User: The target is a DUF1311 domain-containing protein from Hyphomicrobiales.

Target sequence: MRKAIFAITLLASPAFAQDAPLNYDIAKLCEWQNTNNSMDVAECTKLETEAQAAVAELEGKADAKRKEDCTTETRNYSGDSGFASYTVYAGCLKDGPGSL

Starting nanobody, numbered sequentially along the chain: QVQLVESGGGPVEAGGSLRLSCAASGRISDDDLLAWFRQAPGKEREFLSVLLWSGGTLSIADSVKGRFTMSRDPAKITVYLQMNGLKPEDTAVYYCAAGSLRIILIFIDPSAYADWGQGTQVTVSS

Reply: Both the structures and the effects on binding are computed, and none has been checked by experiment.

User: What does T57I do to the nanobody?

Reply: It comes out level with the starting design in the prediction. T57, in CDR2, only grazes the target's E43, and isoleucine does the same. Exchanging the hydroxyl for more hydrocarbon seems to matter little at the edge of the interface, so the starting design remains the current lead.

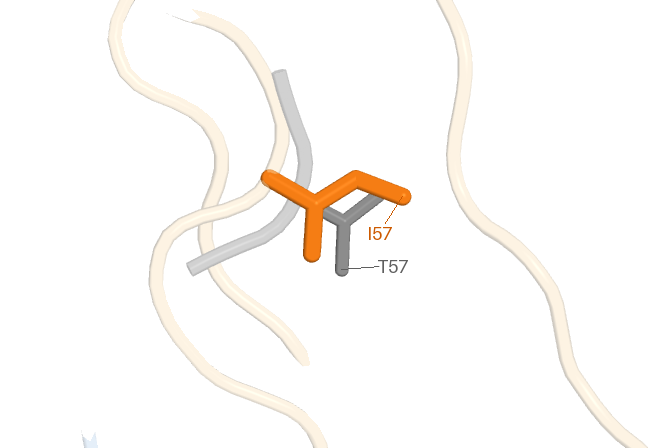
T57I, with no target residue near enough to draw; close-ups show the old side chain in gray, the new one in orange and target residues in blue. Throughout, dashed lines are the polar contacts of just the one model drawn; the discussion ignores those that don't recur across predictions.

User: How about S59L, also in CDR2?

Reply: This mutant underperforms in silico. S59 rests against the target's S38 and hydrogen bonds to the backbone of N37 and S38. With leucine, the complex cannot be modeled reliably, so the new contacts are unknown. A larger side chain with no hydroxyl is probably a poor match for that stretch of polar backbone.

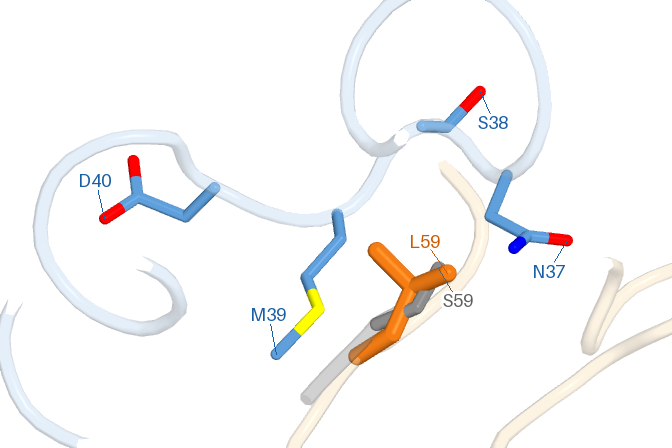
S59L with target residues N37, S38, M39 and D40.

User: And D30W in CDR1?

Reply: It comes out behind in the prediction. D30 forms a salt bridge with the target's K94, while the tryptophan mutant has no dependable binding pose. The lost charge, the bulky ring or both could be responsible.

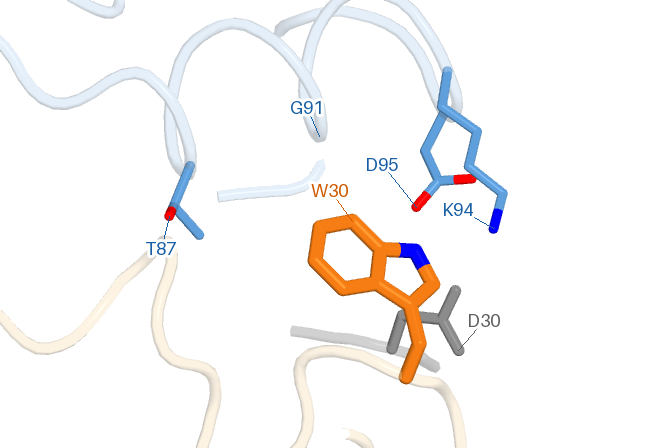
D30W with target residues T87, G91, K94 and D95.

User: What happens with S111M in CDR3?

Reply: The prediction is essentially unchanged. Neither serine nor methionine keeps a lasting contact with the target. Elsewhere, the backbone hydrogen bond between the binder's L58 and the target's D40 disappears, at no evident cost.

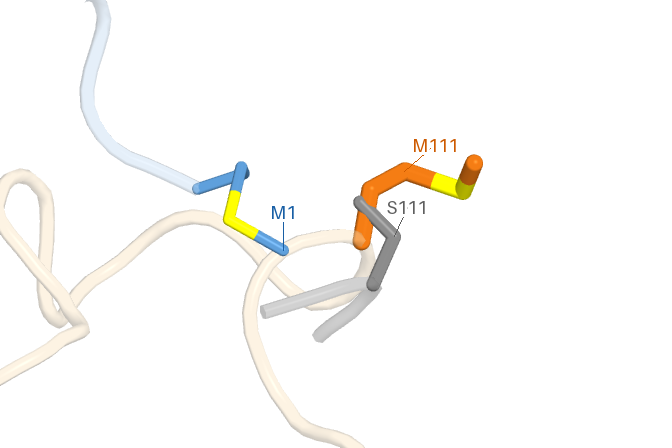
S111M with the target's M1.

User: What about D109E?

Reply: It ties with the current lead in silico. The mutation keeps the negative charge and lengthens this CDR3 side chain by one carbon, but neither acid finds a consistent partner on the target.

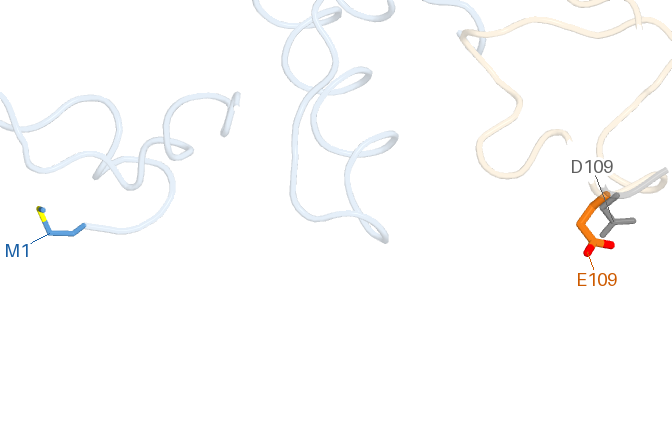
D109E with the target's M1.

User: How does T57R fare?

Reply: About as well as the current lead in the prediction. Arginine could in principle pair with the target's E43, yet it only skims that residue, as threonine does.

The nanobody does settle differently. Its D31 takes over from D30 as the salt-bridge partner of the target's K94, and its L101 and R102 gain contacts with the target's L47 and L100, respectively. Meanwhile, the binder's L52 leaves L47, and L105 loses a backbone hydrogen bond to the target's N37. These changes appear to balance out.

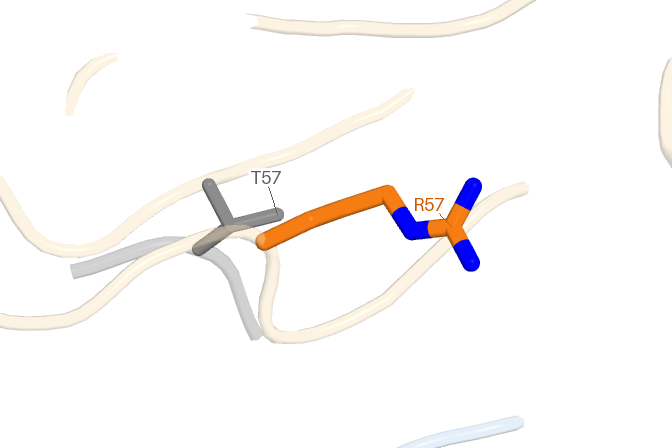
T57R, with no target residue close enough to be shown.

User: And D109Q?

Reply: It makes no real difference in silico. Glutamine removes the charge and, like aspartate, holds no stable contact with the target. The backbone bond from the binder's L58 to the target's D40 drops out, again without a visible penalty. Position 109 does not seem to need an acid.

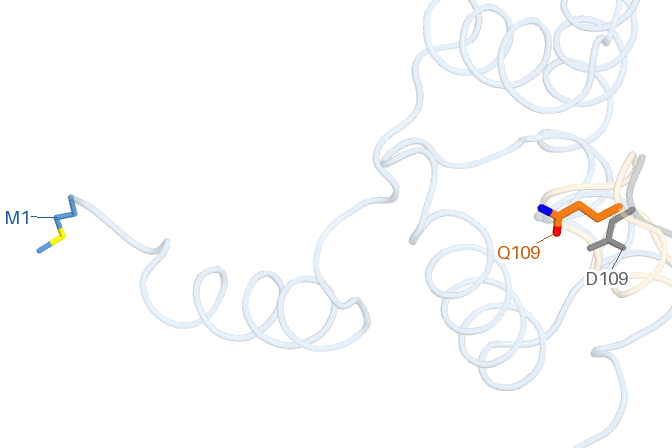
D109Q with the target's M1.

User: What does S111G do?

Reply: It draws with the current lead in the prediction. Serine has no persistent target contact to lose, and glycine adds none. Any extra flexibility in CDR3 seems to be tolerated here.

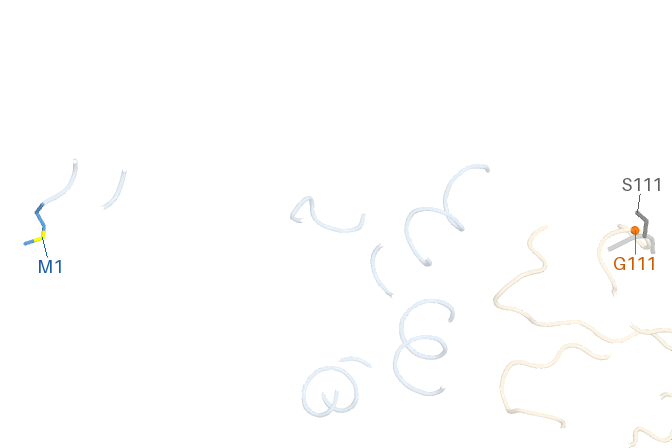
S111G with the target's M1.

User: And glycine further along CDR3, with A114G?

Reply: The mutant performs much like the current lead in silico. Position 114 makes no regular contact with the target as either residue, so the alanine methyl group appears dispensable.

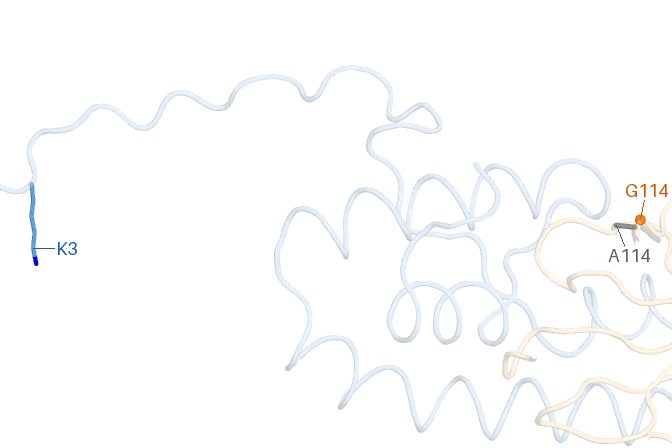
A114G with the target's K3.

User: How about F107D?

Reply: In the prediction, it comes out roughly even. F107, in CDR3, lies against the target's N37 and M39 and makes a backbone hydrogen bond to N37. Aspartate keeps none of this.

The pose also moves, much as with T57R. The binder's D31 replaces D30 at the target's K94, L52 parts from the target's L47, and L105 loses its backbone bond to N37. The contacts do not explain why so many losses cost so little.

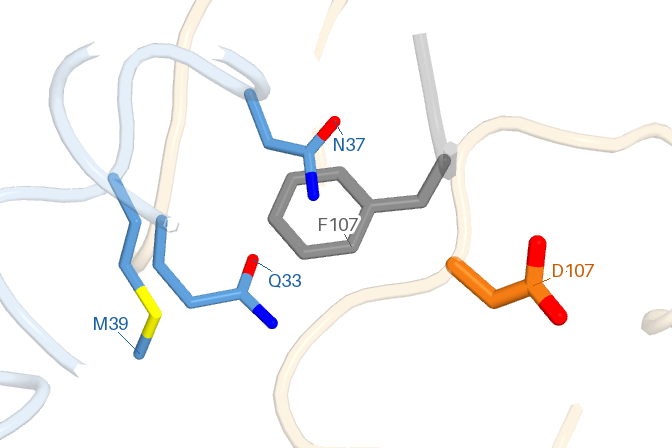
F107D with target residues Q33, N37 and M39.

User: What is the result for S59M?

Reply: It falls behind the current lead in the prediction. As with leucine, no trustworthy pose emerges. Methionine is unbranched and more flexible, but it too is larger than serine and lacks the hydroxyl that can bond to the target's backbone at N37 and S38. Together, the two mutants suggest that this spot wants a small, polar side chain.

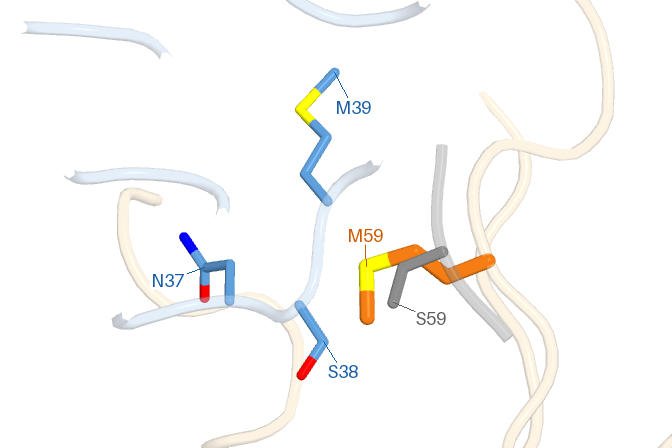
S59M with target residues N37, S38 and M39.

User: And S111D?

Reply: It holds level in silico. Aspartate engages the target no more steadily than serine does. With methionine and glycine also neutral, position 111 looks indifferent to both size and negative charge.

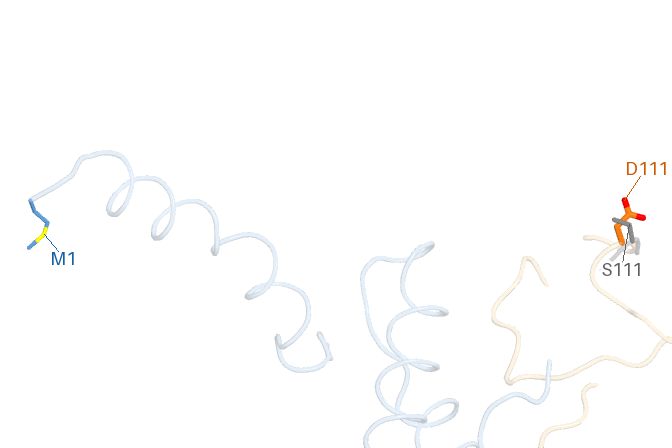
S111D with the target's M1.

User: What does L52S do in CDR2?

Reply: It outperforms the starting design in silico by a wide margin and becomes the current lead. L52 makes a hydrophobic contact with the target's L47, which the smaller serine only brushes. The nanobody shifts, bringing its L58 against the target's E43 and letting its framework residue D62 hydrogen bond to the target's S38.

The binder's D31 also takes the K94 salt bridge from D30 and escapes the like charge of the target's D95, while L105 loses its backbone bond to N37. The salt-bridge swap occurs in the neutral T57R and F107D mutants too, so it is unlikely to explain the gain alone. A plausible reading is that trimming position 52 lets the CDR2 side of the nanobody sit better on the target, which is worth more than one leucine contact.

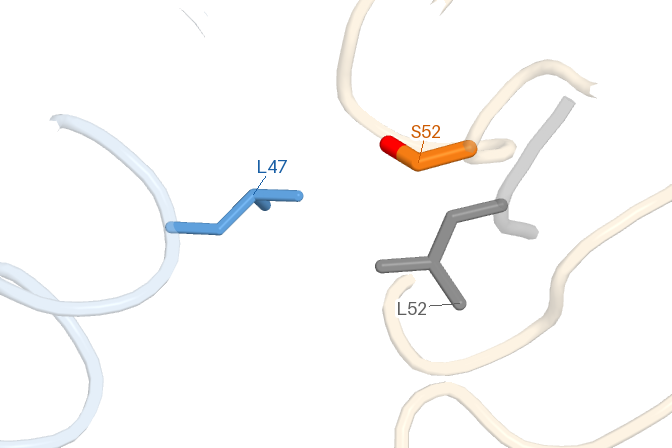
L52S with the target's L47.

User: With L52S in place, how does R102Y do?

Reply: It comes out on a par with the current lead in the prediction and is not kept. R102, in CDR3, forms a salt bridge with the target's E73, hydrogen bonds to S99 and the backbone of G96, and lies along V88, G91 and C92. Tyrosine gives up those polar bonds and sits against the target's G91, C92 and L100. The binder's L105 also loses touch with the target's Y77. In this background, the ring's packing may make up for what is lost.

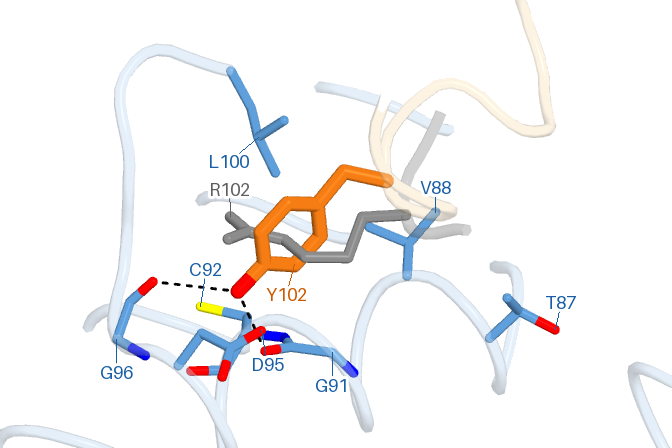
R102Y with target residues T87, V88, G91, C92, D95, G96 and L100.

User: What about F107G?

Reply: It underperforms the current lead in silico. The phenylalanine ring covers the target's N37 and M39, whereas glycine makes no lasting contact, and the binder's L58 comes away from M39 as well.

Lost packing cannot be the whole story, since F107D also gives up the ring and is neutral in the starting design. The ring may matter more in the pose that comes with L52S, or glycine may loosen CDR3 in a way aspartate does not.

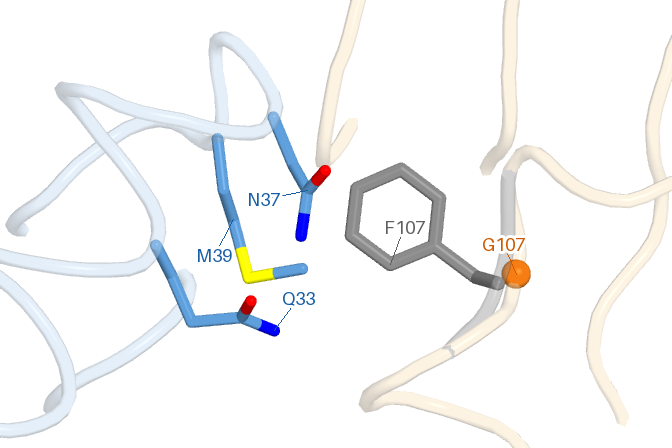
F107G with target residues Q33, N37 and M39.

User: And P110E, also in CDR3?

Reply: This mutant comes out ahead in the prediction, so the current lead now carries L52S and P110E. Neither proline nor glutamate has a sustained contact with the target. Elsewhere, the binder's L105 gains a contact with the target's S78, its I103 loses one with the target's L100, and its D31 again sits near the like-charged D95.

These changes do not clearly account for the gain. Removing proline's backbone constraint may let the loop settle more comfortably, though the new charge could also play a part.

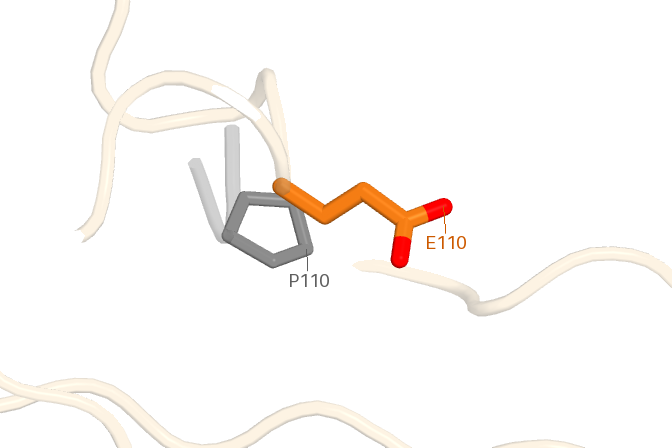
P110E, with no target residue within drawing range.

User: How does R102Y fare on that background?

Reply: Here it underperforms in silico. Arginine makes a salt bridge with the target's E73 and a hydrogen bond to the backbone of G96. Tyrosine hydrogen bonds to E73 and nestles against E73, V88, C92 and L100, but it supplies no positive charge and loses the G96 bond. The binder's D31 moves away from the target's D95, which evidently does not compensate.

The same mutation is neutral before P110E, despite losing the salt bridge there too. Arginine's advantage therefore seems to depend on the rest of the loop.

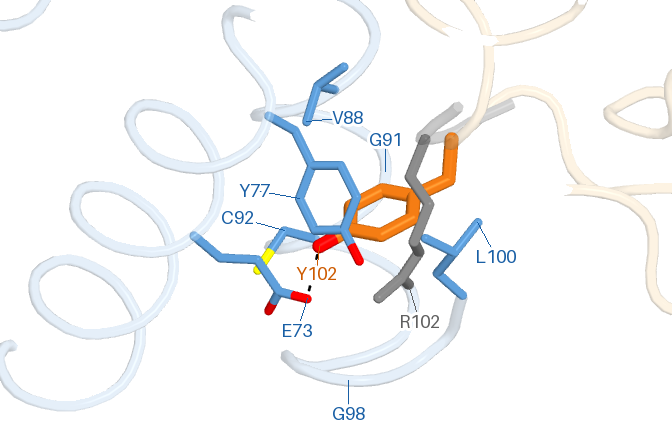
R102Y with target residues E73, Y77, V88, G91, C92, G98 and L100.

User: Which design is best overall?

Reply: The one with L52S and P110E. It comes out far ahead of the starting nanobody in the prediction, and its interface is modeled with confidence.

Final sequence: QVQLVESGGGPVEAGGSLRLSCAASGRISDDDLLAWFRQAPGKEREFLSVLSWSGGTLSIADSVKGRFTMSRDPAKITVYLQMNGLKPEDTAVYYCAAGSLRIILIFIDESAYADWGQGTQVTVSS

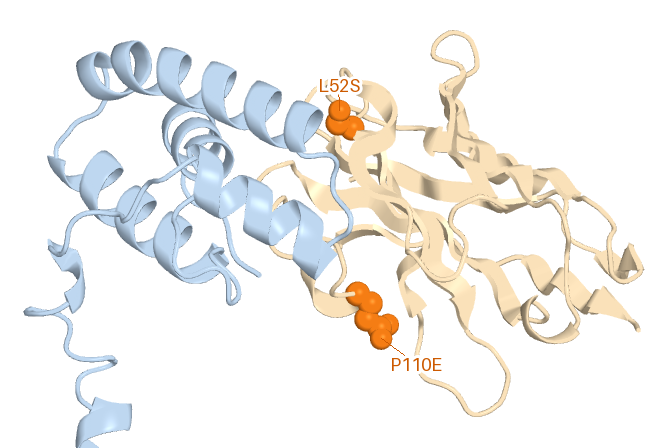
The whole final complex, with the target in pale blue, the binder in pale orange and the side chains that differ from the start as orange spheres.

User: What does this target want from a binder?

Reply: The predictions favor a largely hydrophobic CDR3 with polar anchors around it. The binder's L101 and I103 through I108 cover a surface that includes the target's L29, Q33, N37, M39, Y77 and T87, with backbone hydrogen bonds from I104 to Q33 and from L105 to N37. Of these binder residues, only F107 is probed by mutation. R102 is the preferred partner for the target's E73, and an acid in CDR1, D31 in the final design, pairs with K94.

On the CDR2 side, the models favor a small serine at 52 and a serine at 59 that bonds to the target's backbone at N37 and S38. The binder's L58 adds hydrophobic contact with M39 and L47, and its D62 hydrogen bonds to S38. Glutamate is preferred over proline at 110, apparently for indirect reasons, while the mutations tried at 57, 109, 111 and 114 change little.

The predictions argue against large nonpolar side chains at 59 and tryptophan at 30, as well as glycine at 107 once L52S is present, and tyrosine at 102 once P110E joins it.